# Side-chain changes in a minibinder against a bacterial YCII-related protein

## The starting design

The starting design was a 91-residue minibinder modelled against a bacterial YCII-related domain-containing protein. All structures and binding effects described here were predicted by computation, and none was measured.

Target sequence: MCLHAKVSAMAKYLISFPSAAMVVPDDEWEAVGRDSHAVIEEAKAAGVYVFGGGIDEDTPPVLVSADGTVAVGGYPWAPPLDGGFTVLELPSREEAIAWAARIANACRCNQELRVFQFDPQS

Starting binder sequence: MPSSSNRREARKLLREYRRFERRADRFFKREKRIARRGGSGGSIPSSFFFLSVFARRFKKFVKRAQRELRRTGDVDEGRRKLRAFKRLVRN

Modelled complex:
Amino acid sequence: MCLHAKVSAMAKYLISFPSAAMVVPDDEWEAVGRDSHAVIEEAKAAGVYVFGGGIDEDTPPVLVSADGTVAVGGYPWAPPLDGGFTVLELPSREEAIAWAARIANACRCNQELRVFQFDPQS
Amino acid sequence: MPSSSNRREARKLLREYRRFERRADRFFKREKRIARRGGSGGSIPSSFFFLSVFARRFKKFVKRAQRELRRTGDVDEGRRKLRAFKRLVRN
């Protein structure tokens, strides 16, 4: 007879910060680079890393209409979407908070944590 | 008085900052190429995500230091900051 175990629902969590949140003391730049690399490598080694990256701010965003019309810029009423993004797949919100804290420590800036709704088509 | 001499020193330091900016540009371009290929041989061992944001923020802070130097003429502070920035960008 299989005992009822606590079911962990894997979910994808978005961990992010805007570019302006990265404020580094003048003498800590090398350490932040090293620490932020190390935390991503830890996530990869733990098998939870899905994707990560910084928005390429040298490539301006565009707004694309259904008919294919392209306008430079994003939605004018929304703040620009910039900064760094990490997607991890984790079994609980508690684990996601713990990972976000490790990333915040490494980057020296607070991290926003969001969860993607489950979509079986993904 | 000493403001003329201090202004000359500040202009000289600003030229050093601009040379450093070009060196930092080459450094980050090299680091980005290494990271894009999945290499671990770079001087900043970080993912592409952190490297892009990191490089842009660093450059912004270097430019801010130059604006402060132009505004205040504080050569000692400007030189201390440049020394700190240089620790990241090794030859």
């Amino acid at each position: 007879m299989c005992l009822h175990a606590k079911v962990s629902a894997m979910a994808k969590y978005l961990i992010s910060f805007p570019s302006a949140a990265m404020v580094v003391p003048d003498d800590e730049w090398e350490a932040v680079g090293r620490d932020s690399h190390a935390v991503i490598e830890e996530a990869k080694a733990a098998g939870v890393y899905v994707f990560g990256g910084g928005i390429d701010e040298d490539t301006p965003p565009v707004l694309v209409s259904a008919d294919g019309t392209v306008a430079v810029g994003g939605y004018p009423w929304a703040p620009p979407l910039d900064g760094g993004f990490t997607v991890l797949e984790l079994p609980s919100r508690e684990e996601a908070i713990a990972w976000a804290a490790r990333i915040a420590n490494a980057c020296r800036c607070n991290q926003e944590l969001r969860v993607f709704q489950f979509d079986p088509q993904s | 008085m000493p403001s003329s001499s201090n202004r000359r020193e500040a202009r000289k330091l600003l030229r050093e900052y601009r040379r450093f900016e070009r060196r930092a540009d080459r450094f980050f371009k090299r680091e980005k190429r290494i990271a894009r290929r999945g290499g671990s041989g770079g001087s900043i061992p970080s993912s592409f995500f952190f490297l892009s944001v990191f490089a842009r923020r660093f450059k912004k802070f270097v430019k801010r230091a130059q604006r402060e130097l132009r505004r205040t003429g504080d050569v000692d502070e400007g030189r201390r900051k440049l020394r700190a920035f240089k620790r990241l960008v090794r030859n």

The binder met the target with a loop and two helices. In the loop, Pro45 lay against the target's His37, Phe49 covered its strand residues Gly52 and Gly53, and Phe50 reached its Phe17 and Cys107. Binder helix 2 set Val53 beside the target's Phe17 and gathered Phe54, Arg57, Phe58 and Phe61 around the target's Trp29. Helix 3 ran along the acidic stretch from target Asp26 to Glu30, where binder Phe85 and Leu88 also touched Trp29.

Each mutant was compared with the working design, meaning the best design up to that point.

## V53Y

V53Y gave a large predicted loss. In binder helix 2, Val53 had fitted against the target's Phe17, Ser19 and Gly83. With tyrosine there, the binder could not be placed reliably. A site that close to the target's backbone probably lacked room for an aromatic ring.

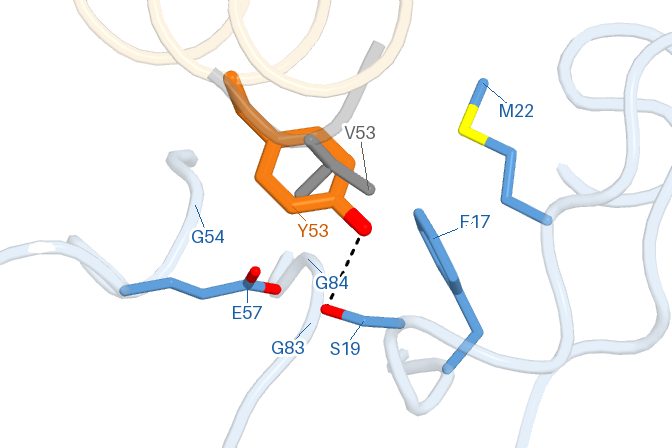
V53Y, with the old side chain in gray, the new one in orange, and target residues including Phe17, Ser19 and Gly83 in blue. Here and below, any dashes link polar atoms that lie close in one sampled model; the text goes by what most predictions agree on, which may be fewer bonds.

## F50T

With F50T, the modelled interaction got much weaker. Phe50 had extended from the binder's loop to the target's Phe17 and Cys107, both good partners for a nonpolar ring. The mutant gave no trustworthy complex, but a short, partly polar threonine presumably left that space unfilled.

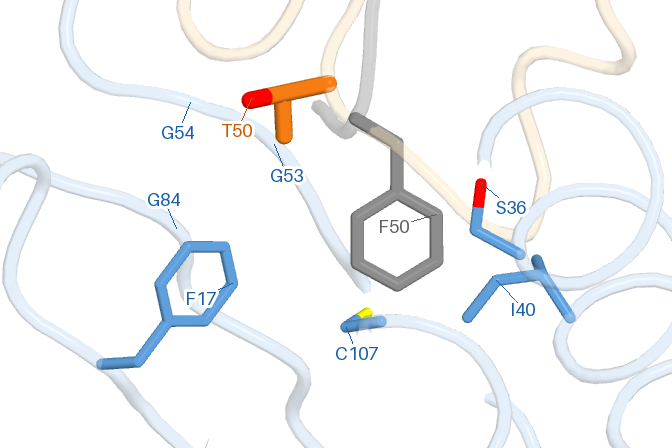
F50T, overlaid on the earlier pose, near target Phe17, Ile40 and Cys107.

## S47Y+F54S

The S47Y+F54S mutant was expected to be a far weaker binder. Loop residue Ser47 had only grazed the target's His37, whereas Phe54 in helix 2 had nestled among target Met22, Trp29, Val32 and Gly33. The mutant's placement was uncertain. Losing the well-surrounded ring seemed the likelier cause, although neither change was tested alone.

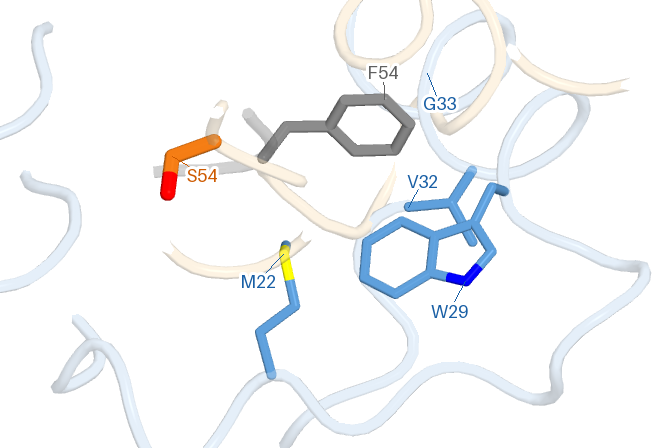
F54S, overlaid on the earlier pose, with target Met22, Trp29, Val32 and Gly33.

## R56H

R56H left predicted binding about the same. Arg56 in helix 2 had formed salt bridges with the target's Glu57 and Asp58. Histidine gave these up, but still lay against Glu57 and made a hydrogen bond to it, suggesting that a full positive charge was dispensable here. The working design kept arginine.

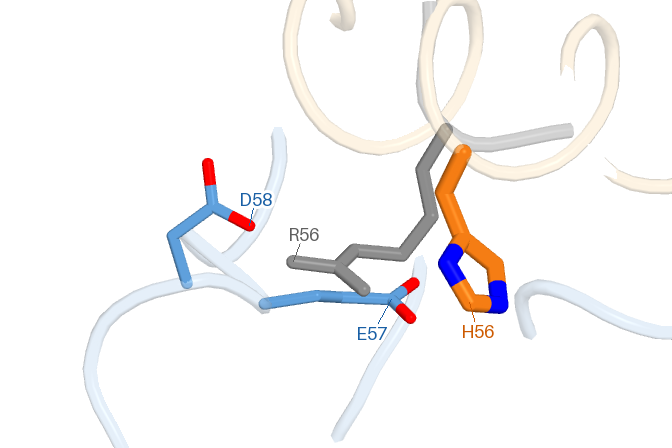
R56H beside target Glu57 and Asp58.

## V53Y+F54Q

A large predicted loss followed V53Y+F54Q, and no dependable binding arrangement emerged. Glutamine put a polar amide where the binder's Phe54 had met the target's nonpolar Met22, Trp29 and Val32. That looked a poor match, but V53Y had been very costly by itself, so the effect of F54Q remained unknown.

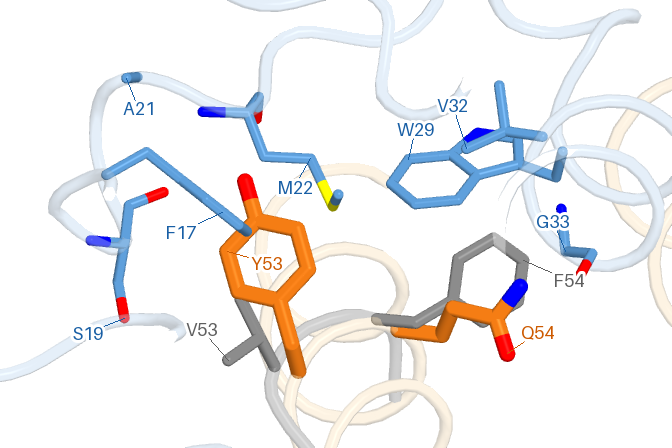
V53Y+F54Q, overlaid on the earlier pose, with target residues including Phe17, Met22 and Trp29.

## F50L

F50L made the modelled interaction much weaker and left the binder's position unresolved. Leucine is hydrophobic, yet like threonine it failed to replace the ring against the target's Phe17 and Cys107. Together, the two mutants suggested that this site needed the size or flat aromatic shape of phenylalanine.

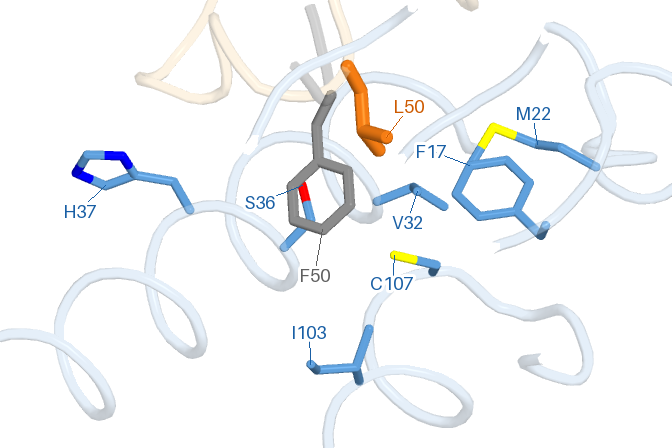
F50L among target residues including Phe17, Ser36, Ile103 and Cys107.

## V53L

V53L brought a predicted loss, though a smaller one than tyrosine had. The complex was too uncertain to show new contacts. Both replacements were larger than valine and lacked its branching next to the backbone, consistent with a tight space at the target's Phe17, Ser19 and Gly83.

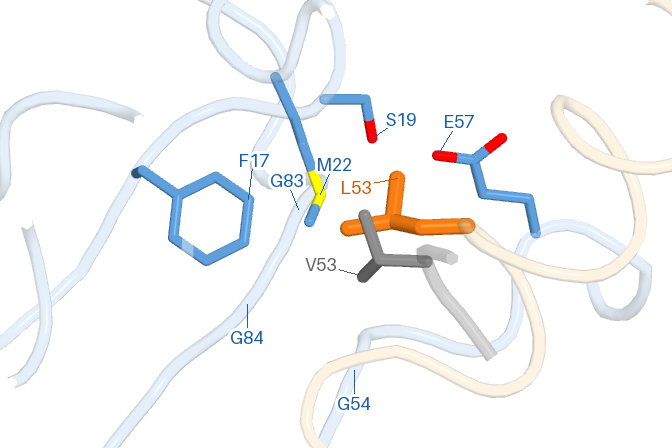
V53L near target Phe17, Ser19 and Gly83.

## F61S

F61S gave a predicted gain and entered the working design. Phe61 in helix 2 had touched the target's Val23 and Trp29, and serine kept only the Trp29 contact. The contacts alone did not explain the gain. Possibly the large ring had crowded this part of the interface, where a small polar group sat more easily.

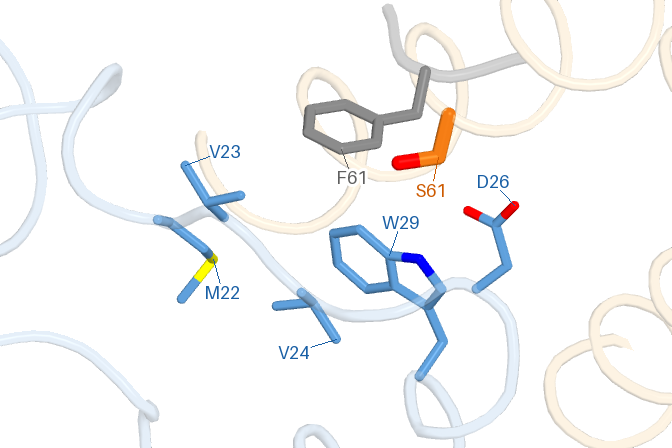
F61S with target residues including Val23, Asp26 and Trp29.

## P45D+L88E

With P45D+L88E, the modelled interaction got weaker. In the working design, binder Pro45 only brushed the target's His37, and aspartate found no lasting partner. In helix 3, Glu88 kept leucine's contact with target Trp29 and hydrogen-bonded to the backbone of Glu30, but it also brought two negative charges close together. The binder's Phe85 lost contact with Trp29. Repulsion from Glu30 was a plausible cause, though the two changes were not separated.

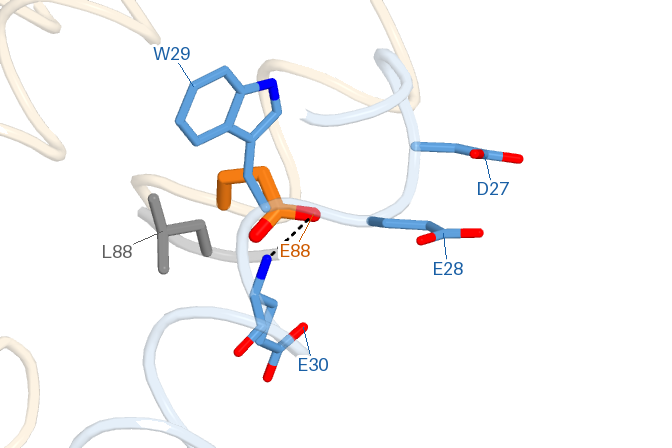
L88E beside target Asp27, Glu28, Trp29 and Glu30.

## L88V

The L88V mutant was expected to be a stronger binder, and the change was carried forward with F61S. Leu88 had by then been touching only the target's Trp29, while valine met both Trp29 and Glu30. Elsewhere, binder Ser61 gained a hydrogen bond to Trp29, and binder Arg36 formed a salt bridge with target Asp56. The shorter, uncharged side chain may have let helix 3 settle more closely against this acidic surface.

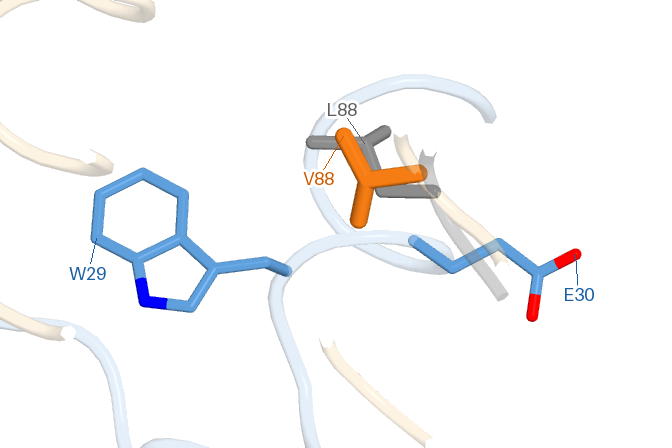
L88V next to target Trp29 and Glu30.

## F48N+F49P

F48N+F49P produced a predicted gain, and both loop changes were kept. Phe48 had made no consistent contact, whereas Asn48 hydrogen-bonded to the target's Ser36 and rested on His37. Pro49 retained the old ring's contacts with target Ile40 and Gly52, lost the one with Gly53, and added a hydrogen bond between its own backbone and that of Gly54.

The neighbouring residues engaged too: binder Ile44 and Ser47 gained interactions with target His37, and Phe50 reached target Ile40. Meanwhile, binder Lys32 and Arg36 lost their salt bridges to the target, and Ser52 lost a hydrogen bond to the backbone of target Glu57. Proline may have held the loop in a better-fitting shape, but the gain could be assigned only to the pair.

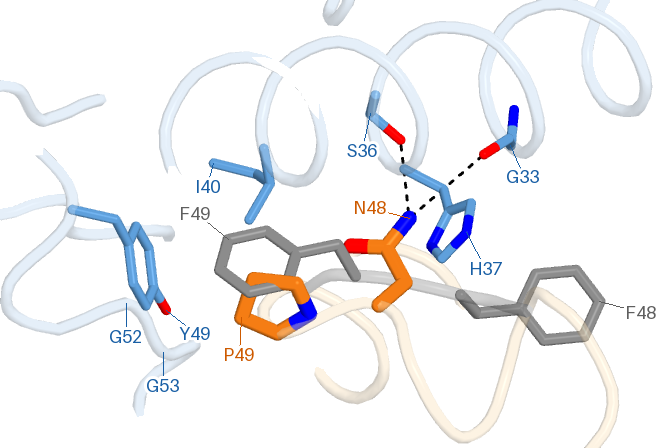
F48N+F49P with target residues including Ser36, His37, Ile40 and Gly52.

## S52N

S52N made no appreciable difference to predicted binding and was not adopted. Ser52 in helix 2 already hydrogen-bonded to the backbone of the target's Gly54. Asparagine bonded to both the Gly54 and Ile55 backbones and leaned on Gly54. An added hydrogen bond often brings little net benefit, because both partners must first give up bonds to water.

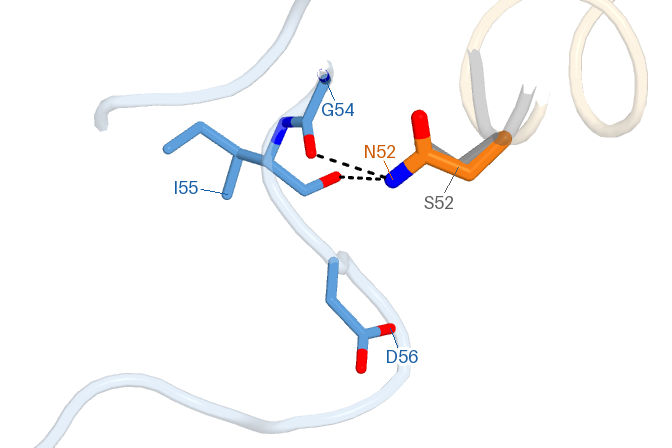
S52N alongside target Gly54, Ile55 and Asp56.

## R87G

After R87G, the modelled interaction was essentially unchanged. Arg87 in helix 3 had lain against the target's Glu30 and formed a salt bridge with it, while glycine hardly reached that residue. As with R56H, the ion pair apparently contributed little, perhaps because water screened it. Arginine stayed in the working design.

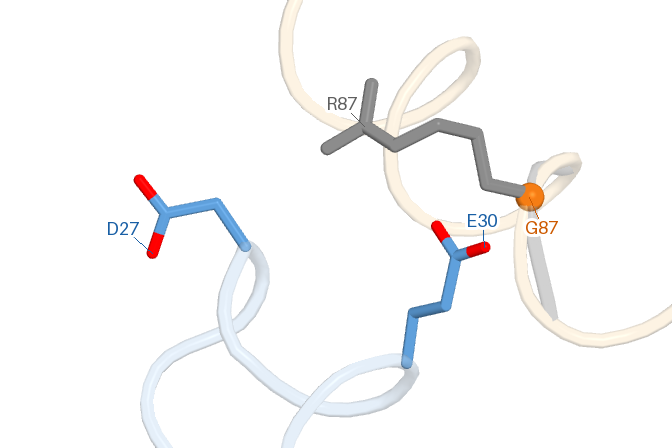
R87G near target Asp27 and Glu30.

## S61V

S61V resulted in a predicted loss. Valine touched the target's Asp26 and Trp29 but could not make serine's hydrogen bond to Trp29. Binder Phe85 also slipped off Trp29, and Ile44 and Asn48 lost their packing against target His37. Serine had now been favored over two hydrophobic residues, which suggested a preference for a small polar side chain here.

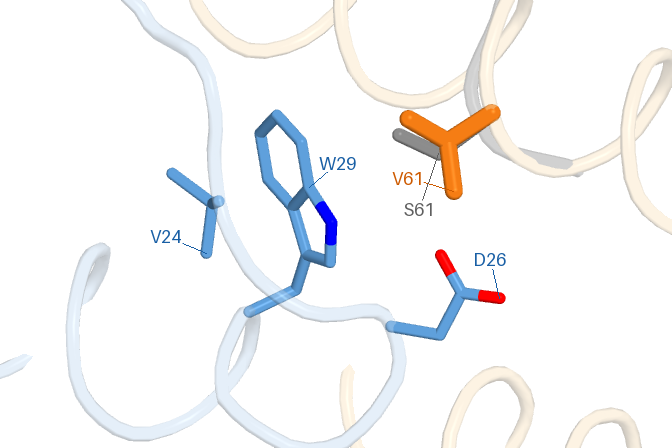
S61V with target Val24, Asp26 and Trp29.

## N48L+A84K

The N48L+A84K mutant was expected to be a weaker binder. Leu48 touched the target's Gly33, giving up asparagine's hydrogen bond to Ser36 and its contact with His37. Binder Ile44 also left His37, and Phe50 traded target Ile40 for target Phe85. In helix 3, Lys84 lay against target Asp27 just as alanine had. These shifts pointed toward the loop change as the cause, without excluding a cost from lysine.

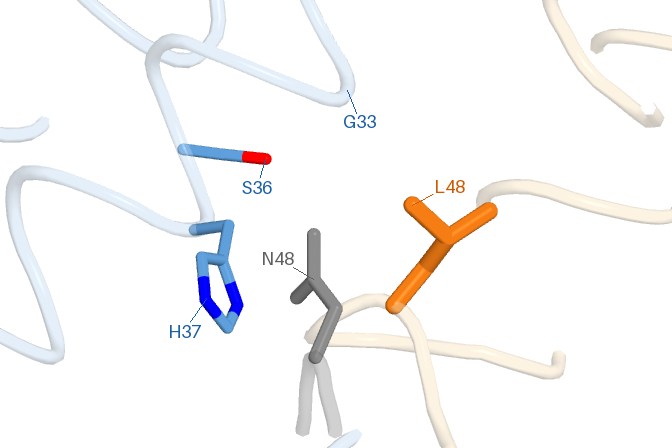
N48L beside target Gly33, Ser36 and His37.

## P45L

With P45L, the modelled interaction got stronger, and the change was kept. In the working design's loop, Pro45 had no persistent contact with the target, and leucine only skimmed the target's Gly33. So light a touch did not explain the gain, although replacing proline might have eased the loop's backbone.

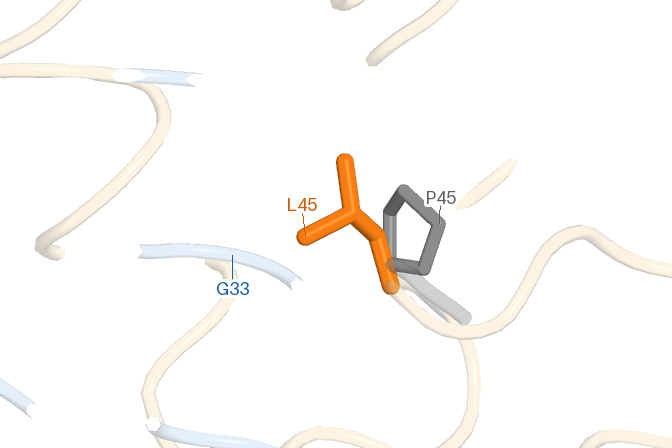
P45L near target Gly33.

## The final design

The best design combined P45L+F48N+F49P+F61S+L88V. It showed a large predicted gain over the start, and its interface was modelled with confidence.

Final binder sequence: MPSSSNRREARKLLREYRRFERRADRFFKREKRIARRGGSGGSILSSNPFLSVFARRFKKSVKRAQRELRRTGDVDEGRRKLRAFKRVVRN

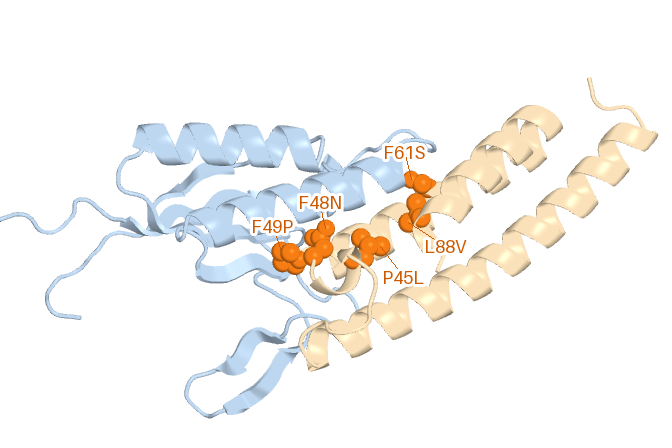
The whole final complex, with the target in pale blue, the binder in pale orange, and side chains that differ from the start as orange spheres.

## What this target wants from a binder

The predictions favored a closely fitted nonpolar core. Binder position 50 did best with phenylalanine against the target's Phe17 and Cys107, and position 53 with a compact valine beside target Ser19 and Gly83. Binder Phe54 probably belonged to this core, though it was never changed alone. Binder Arg57, Phe58 and Phe85 also surrounded the target's Trp29, with Arg57 hydrogen-bonding to the backbones of target Ser19 and Met22, but their importance went untested.

Around that core, the models preferred a small polar serine at binder position 61 and a short nonpolar valine at 88, both against target Trp29. In the binder's loop they favored Leu45, along with the Asn48 and Pro49 pair, which hydrogen-bonded to target Ser36 and Gly54. The salt bridges from binder Arg56 or Arg87 could be given up with little predicted effect.

The predictions argued against smaller, nonaromatic residues at binder position 50, larger ones at 53 and hydrophobic ones at 61. Less firmly, since the evidence came from paired changes, they also discouraged a polar residue at 54, a hydrophobic one at 48 and a negative charge at 88 beside the target's Glu30.